The starting design is a nanobody directed at a Brix domain-containing ribosomal biogenesis protein from Aquimarina.

Target: MEQKTKRRSPRLAEKLKKAVQNLNVDVFGYESKVTKNIINYFSKLSKETGLPQDRLVVRIFKDRTIINVAVHNQGRPVKKIPVKELITLFTNSEPSGLFNLEAKVVQGIEAFMVEFSDTHNIGVDQLQICIITSHDKVWVKGYKGIDLIKDIPLGVLIKHFTQ

Starting design: QLQLVESGGGLVQPGGSLRLSCEASGFTLSKYAMYWYRQAPGKQRELVAFISNRGRTIYADSVKGRFTISRDNAKNTVYLQMNSLRPEDTAIYYCVTLDLGYSLDDEYWGKGTPVTVSS

A model of the two together, with the target as the first chain:
């Protein structure tokens, strides 16, 4: 085995792809599927709320000790979403089999939020992870209140939520 | 060379203890969160413990109260103290550092250290 080194390189991506393939999941195809799931979900939300799809924001945030998910329109809350519904967009699991998987994904979400918060020196309770769609693309953004801190690649979010 | 090396695994009886170490070389661990994962044969890999660059921790429910993750930034090392070990803890344990994940290329995994808990 060649020595493992820090790399912004295809080798690291290939090692991750191999590990995911042992789970019958192609990393590049998996991101495309998550993208489609999210876009379809926003289309469903648009129908249900009567609001344009590009005005909707799915907001992930921590209230006390619990991860919450809500749909917002221009900062105004529209609808709460069960966390397991969000999880199905990132995983391919049927809801009936989600009990143990849900706990693992929630841990991944929480770890990501703590890591982001500590790196950017903000409180976890101030952090919002916002998902939006535009022109068949998915955008993920980390906010401190109304202030954008960082654009987050979807593949990064998937990695942290499903590991 | 940049690498993570796990050590401290082995064979132990139920109720026993082990301390795993993960030493980084070639980069400064203090800037990164560290993860311990484990994978038993035929099972999915699962998160065991997490420690942020500021020392905040998260544990899997199955190990809470028995395992403690800690870091020593001066030694560029992260530890997993495993107490009250059970046969269900048998697995290969991996330490991982994930950058904030702004690129899939900024991920390091060790080779793993096997832990066997059996009577």
């Amino acid at each position: 085995m060649e020595q493992k080194t820090k790399r912004r390189s295809p080798r690291l991506a290939e090692k991750l792809k191999k590990a995911v393939q042992n789970l019958n999941v192609d990393v590049f195809g998996y991101e495309s599927k998550v993208t489609k799931n999210i876009i379809n979900y926003f289309s469903k939300l648009s129908k249900e709320t009567g609001l344009p799809q590009d005005r909707l924001v799915v907001r992930i945030f921590k209230d006390r000790t619990i991860i919450n998910v809500a749909v917002h329109n221009q900062g105004r809350p529209v609808k709460k979403i069960p966390v397991k519904e969000l999880i199905t967009l990132f995983t391919n699991s049927e809801p009936s089999g989600l009990f143990n998987l849900e706990a693992k994904v929630v841990q991944g979400i929480e770890a990501f939020m703590v890591e982001f918060s500590d790196t950017h020196n903000i409180g976890v309770d101030q952090l919002q992870i916002c998902i939006i769609t535009s022109h068949d693309k998915v955008w993920v953004k980390g906010y401190k209140g109304i202030d954008l801190i960082k654009d987050i690649p979807l593949g990064v979010l998937i990695k942290h939520f499903t590991q | 060379q940049l690498q993570l090396v796990e050590s401290g695994g082995g064979l132990v009886q139920p109720g026993g203890s082990l301390r795993l170490s993960c030493e980084a070389s070639g980069f400064t661990l203090s800037k990164y969160a560290m993860y311990w994962y484990r994978q038993a044969p035929g099972k999915q890999r699962e998160l065991v413990a997490f420690i942020s660059n500021r020392g905040r921790t998260i544990y899997a429910d199955s190990v809470k109260g028995r395992f403690t993750i800690s870091r020593d930034n001066a030694k560029n090392t992260v530890y997993l103290q495993m107490n009250s070990l059970r046969p269900e803890d048998t697995a290969i344990y991996y330490c991982v550092t994930l950058d904030l994940g702004y690129s899939l290329d900024d991920e390091y995994w060790g080779k793993g250290t096997p832990v066997t808990v059996s009577s």

All structures and binding effects here are computed, not measured, and may be mistaken. Numbering runs sequentially along each chain, and residues are the binder's unless marked as the target's.

The nanobody sits against a helix spanning target E110 to H120. A33 and Y35 meet target E115, F50 and I58 cover target A111, and S52, R54 and R56 surround target D118. In CDR3, L98 touches target H160, while Y102 reaches target H120 and K150.

## Trial 1

What follows from F to N at position 50 and L to F at position 100?

Prediction: The variant ranks worse. In the baseline, F50 covers target A111, V114 and E115, and L100 touches target E115 and T119. Small, polar asparagine may cover that partly nonpolar patch poorly, but the variant has no reliable placement to confirm this.

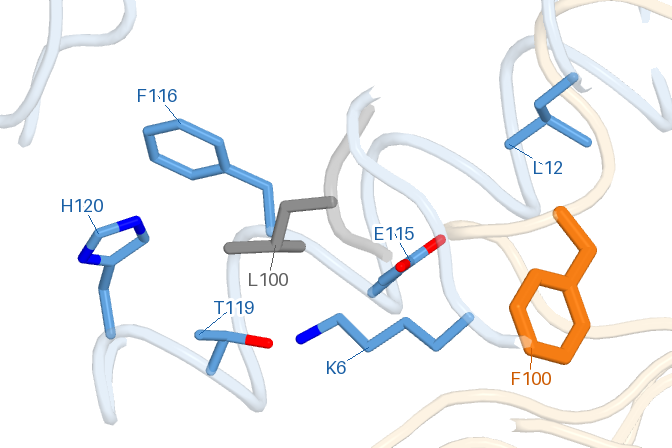
L to F at position 100 near target E115 and T119, with the old side chain gray, the new orange and target residues blue. These views use one predicted model apiece and draw its polar contacts as dashes; the text counts only contacts that most of the models share.

## Trial 2

How do L to F at position 98, D to S at position 99 and Y to P at position 102 fare?

Prediction: Computed binding goes up, making this the baseline. F98 rests on target H160 as leucine did, S99 makes no lasting contact, and P102 gives up the hydrogen bond to target H120. The binder shifts and E46 gains a salt bridge to target K104, which may help, though no single mutation can be credited.

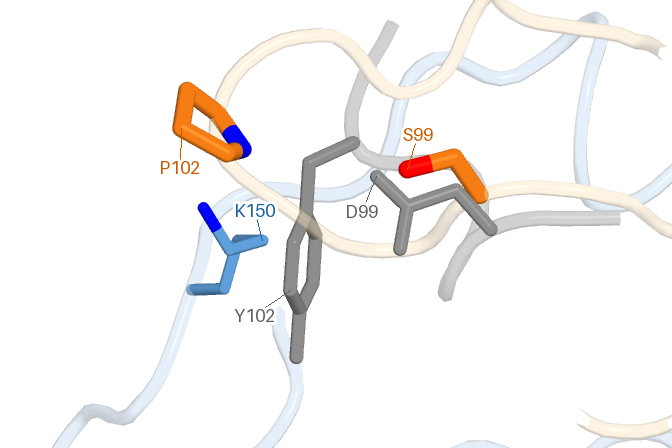
Y to P at position 102 and D to S at position 99, with target K150.

## Trial 3

What about A to Y at position 33, R to Y at position 56 and F to L at position 98?

Prediction: The design ranks far worse, with no dependable pose. Tyrosine cannot reproduce R56's salt bridge to target D118, and may be too bulky where A33 meets target E115. Leucine at 98 touches target H160 in the starting design, so it seems less suspect.

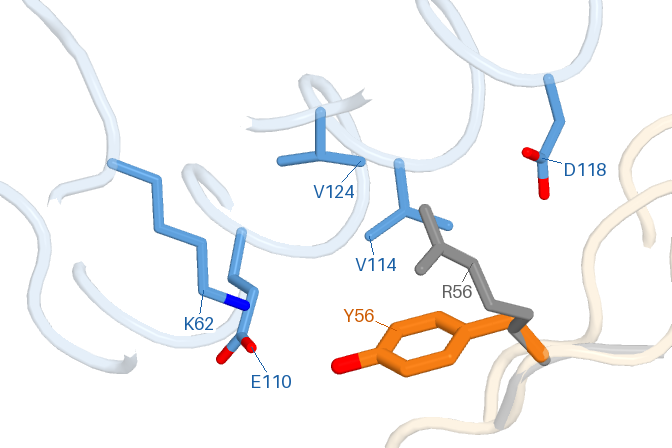
R to Y at position 56, near target V114 and D118.

## Trial 4

What comes of R to S at position 54, F to L at position 98 and L to E at position 104?

Prediction: Computed binding goes down sharply, and the arrangement becomes uncertain. Serine probably lacks the reach that lets R54 lie against target D118 and hydrogen-bond to target N121. Glutamate also puts a charge where L104 grazes the target's nonpolar I152 and V156.

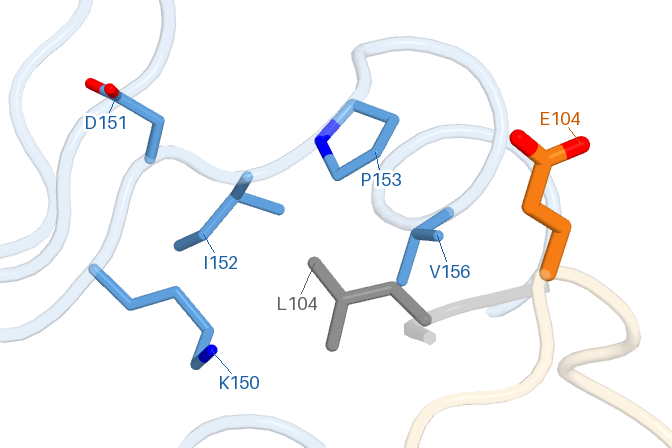
L to E at position 104, near target I152 and V156.

## Trial 5

How does the binder respond to S to N at position 52 and R to L at position 54?

Prediction: The predicted effect is strongly negative, and no trustworthy pose emerges. S52 hydrogen-bonds to target D118, a fit that the larger asparagine may disturb. Leucine's side chain cannot replace R54's hydrogen bond to target N121.

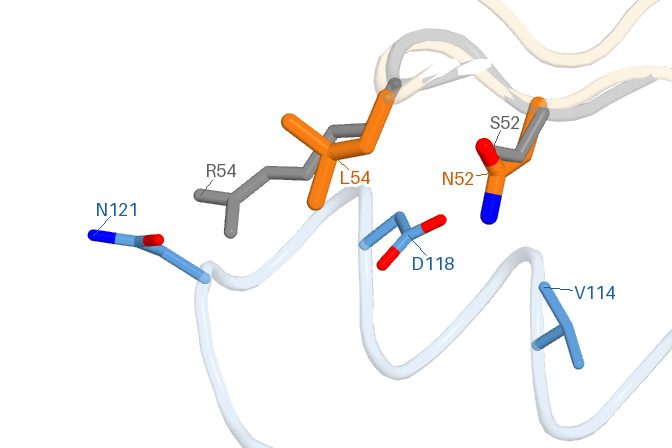
S to N at position 52 and R to L at position 54, near target D118 and N121.

## Trial 6

What do R to S at position 54 and L to E at position 104 do with F98 retained?

Prediction: The pair ranks far worse and cannot be placed reliably, so the drop in trial 4 does not require leucine at 98. Either lost reach toward target N121 or a charge beside target V156 could be responsible.

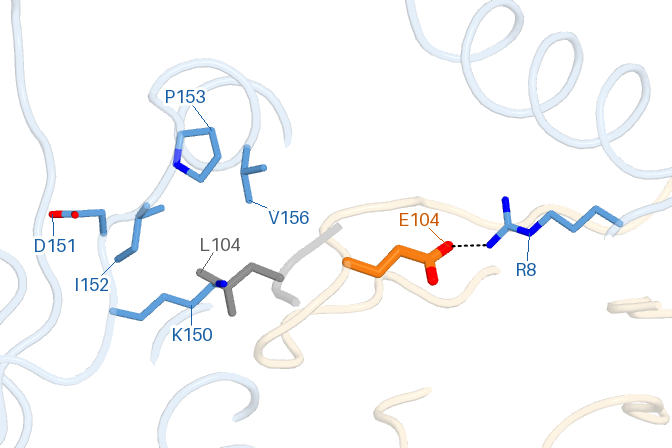
L to E at position 104, with target D151, I152 and V156.

## Trial 7

What happens with just A to Y at position 33 and R to Y at position 56?

Prediction: Computed binding goes down steeply, even with F98 kept. No clear pose is available, but crowding at target E115 and the lost salt bridge to target D118 both remain plausible causes.

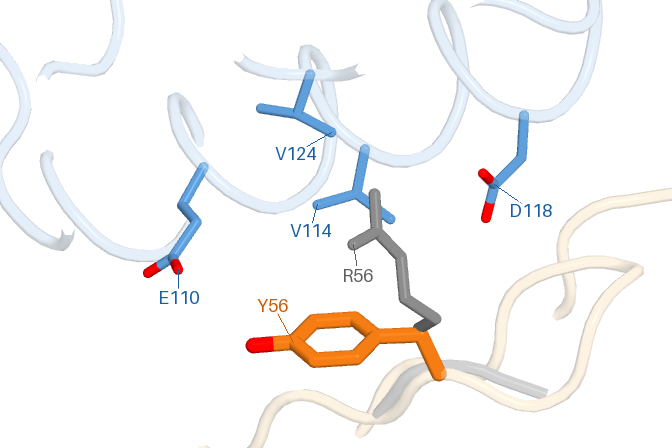
R to Y at position 56, with target E110, V114 and D118.

## Trial 8

Where do A to L at position 33 and G to D at position 101 leave the design?

Prediction: It ranks far worse, with its position unresolved. Leucine may overfill the space that A33 occupies against target E115. G101 only brushes target K150, and although aspartate could attract that lysine, losing glycine's flexibility may strain the loop.

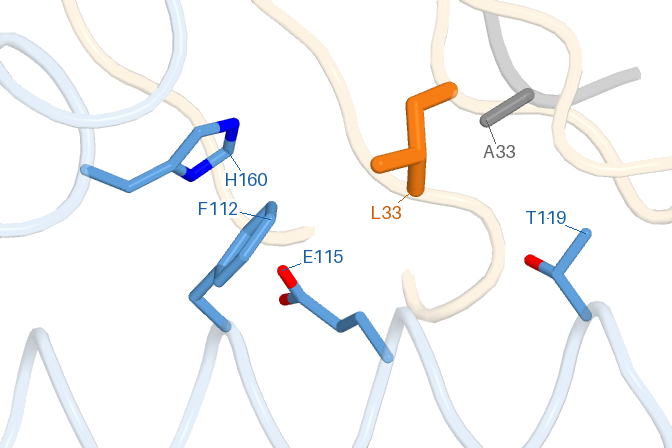
A to L at position 33, near target E115 and T119.

## Trial 9

What results from A to Y at position 33 and L to D at position 104?

Prediction: The predicted effect is large and negative, leaving no credible pose. Bulk again replaces alanine beside target E115, but aspartate may also be a poor neighbor for target I152 and V156, which L104 skims.

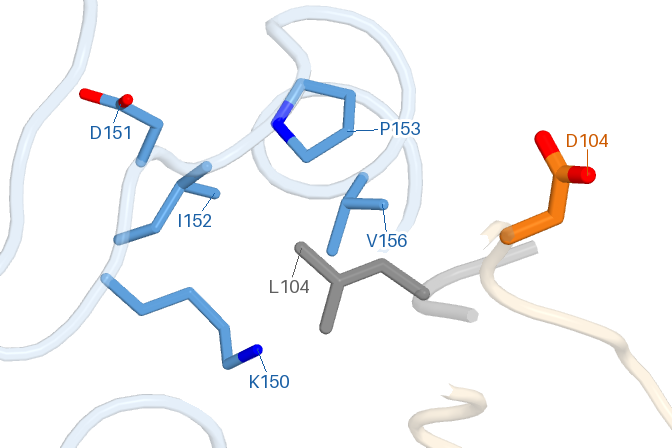
L to D at position 104, near target I152 and V156.

## Trial 10

How do A to Y at position 33, R to S at position 54 and R to Y at position 56 combine?

Prediction: Together they rank far worse, and the binder finds no convincing placement. Both arginines around target D118 are gone, probably leaving this acidic patch poorly matched, on top of possible crowding at target E115.

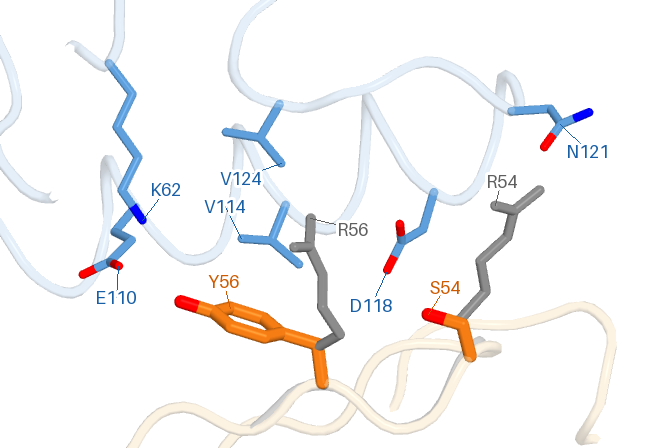
R to Y at position 56 and R to S at position 54, near target V114, D118 and N121.

## Trial 11

What is the effect of F to K at position 98 and P to Y at position 102?

Prediction: The variant ranks better and becomes the baseline. K98 still leans on target H160. Where proline only grazed target K150, tyrosine lies against both it and target H120, hydrogen-bonding to the latter. As the binder shifts, L47 meets target Q107, while Y35's packing against target E115 and E46's salt bridge to target K104 disappear. Tyrosine's reach may offset those losses.

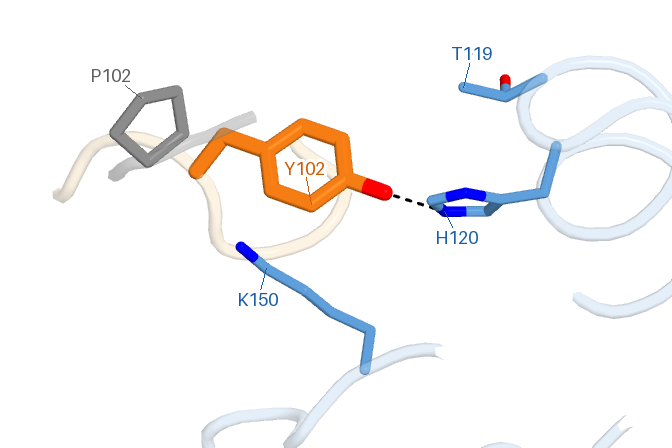
P to Y at position 102, near target H120 and K150.

## Trial 12

What do M to V at position 34 and K to H at position 98 bring?

Prediction: The predicted effect is positive, and both mutations join the baseline. Position 98 trades contact with target H160 for a hydrogen bond to target E115, whose carboxylate may suit histidine's ring donor. Neither residue at 34 holds a contact. In the shifted pose, Y35 settles against target A111, E115 and H160, although hydrogen bonds from R54 to the target D118 backbone and from Y102 to target H120 are lost.

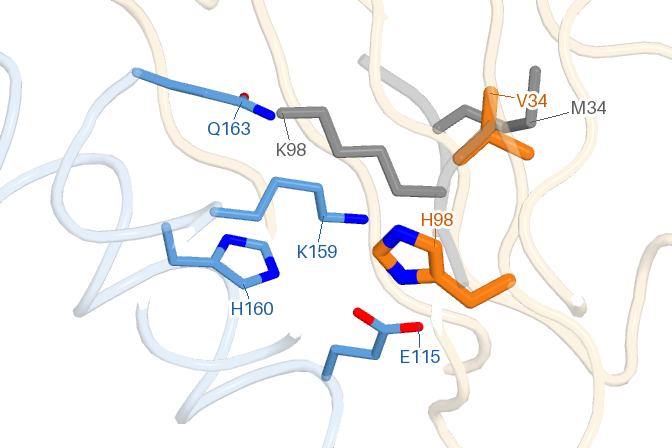
K to H at position 98 and M to V at position 34, with target E115 and H160.

## Trial 13

How do S to D at position 52, R to Y at position 54 and Y to N at position 59 perform?

Prediction: Computed binding goes far down, with no well-defined pose. Aspartate may repel target D118, serine's hydrogen-bond partner, just as R54's positive charge is removed. Y59 bonds to target Q107 through backbone, so its replacement is harder to interpret.

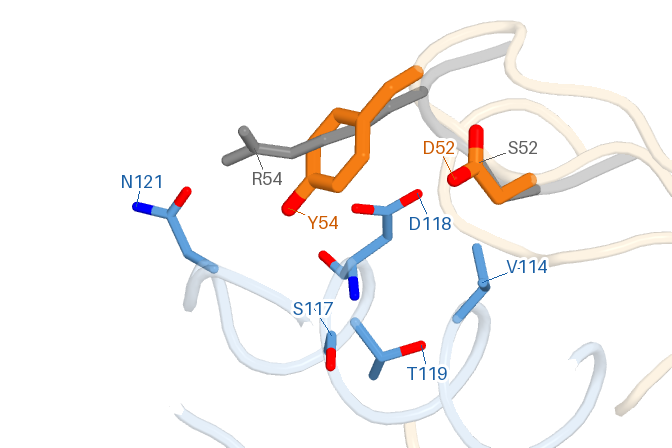
R to Y at position 54 and S to D at position 52, near target D118 and N121.

## Trial 14

What about Y to E at position 32, R to T at position 54 and L to Y at position 104?

Prediction: This design ranks far worse. Position 32 stays out of steady contact. T54 hydrogen-bonds to target D118 but misses target N121, and N53 leaves target D118 as the pose moves. Y104 replaces leucine's glancing contacts with packing against target F112, F116, K150 and V156 and a hydrogen bond to target H120. The contacts alone do not explain the drop, though losing positive charge may matter.

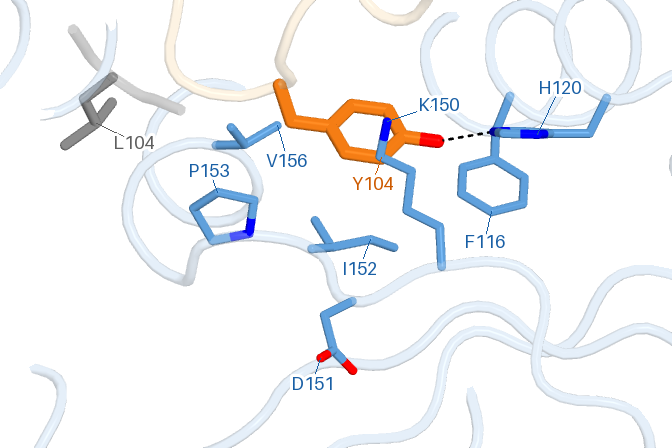
L to Y at position 104, near target F116, H120, K150 and V156.

## Trial 15

What follows from F to I at position 27, S to I at position 99 and L to K at position 100?

Prediction: Computed binding is about level, and the baseline stays. None of the replaced residues touches the target steadily in the baseline. Despite a shift in pose, only K100 brushes it afterward, at target K150, suggesting that these positions are peripheral.

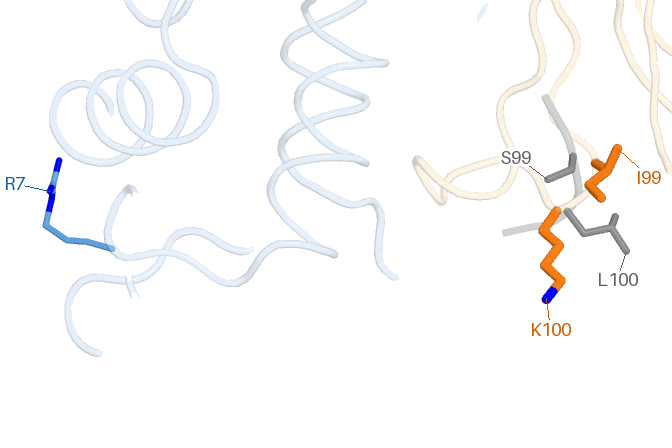
L to K at position 100 and S to I at position 99, with target R7.

## Trial 16

How do R to Y at position 54 and Y to D at position 108 compare with the baseline?

Prediction: The predicted effect is heavily negative, and the pose is uncertain. Tyrosine lacks R54's charge and flexibility beside target D118 and N121. Aspartate could pair with target R7, but removes the Y108 ring that rests against it.

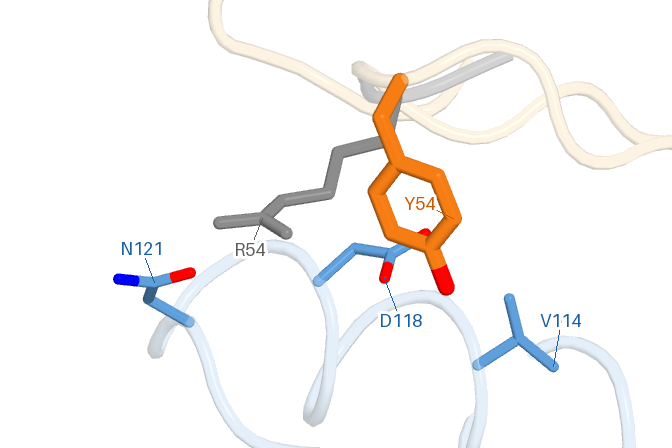
R to Y at position 54, near target D118 and N121.

## What the predictions favor

The best design comes from trial 12, carrying M to V at position 34, L to H at position 98 and D to S at position 99 relative to the start. It ranks far better than the start, and its modelled interface is moderately confident.

Final design: QLQLVESGGGLVQPGGSLRLSCEASGFTLSKYAVYWYRQAPGKQRELVAFISNRGRTIYADSVKGRFTISRDNAKNTVYLQMNSLRPEDTAIYYCVTHSLGYSLDDEYWGKGTPVTVSS

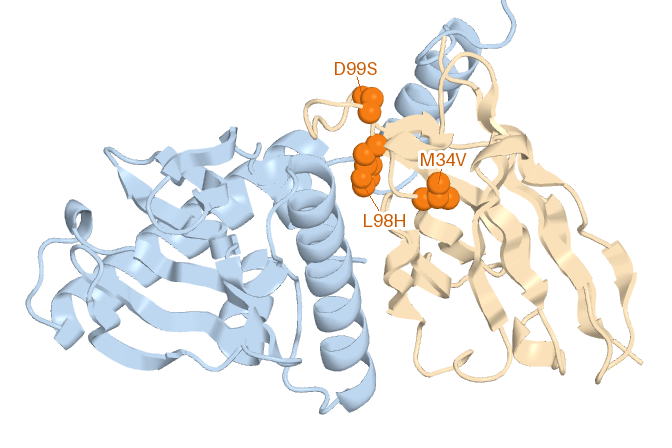
The final complex, with the target pale blue, the binder pale orange and side chains that differ from the start as orange spheres.

The predictions favor a binder matched to the target's acidic helix. Target E115 takes hydrogen bonds from Y35 and H98, with small A33 alongside. Target D118 takes compact, polar S52 and long, positive R54 and R56. Nonpolar F50 and I58 cover target A111 and V114, and aromatic Y102 lies against target F112, F116 and K150. Around this core, acidic E46, D105 and E107 pair with target K104, R8 and K159, respectively.

The predictions disfavor enlarging A33, making position 50 polar, replacing S52, R54 or R56, and putting an acid at 104. These mutations always appear alongside others, so each warning is an inference, best supported for keeping position 33 small and arginine at 54.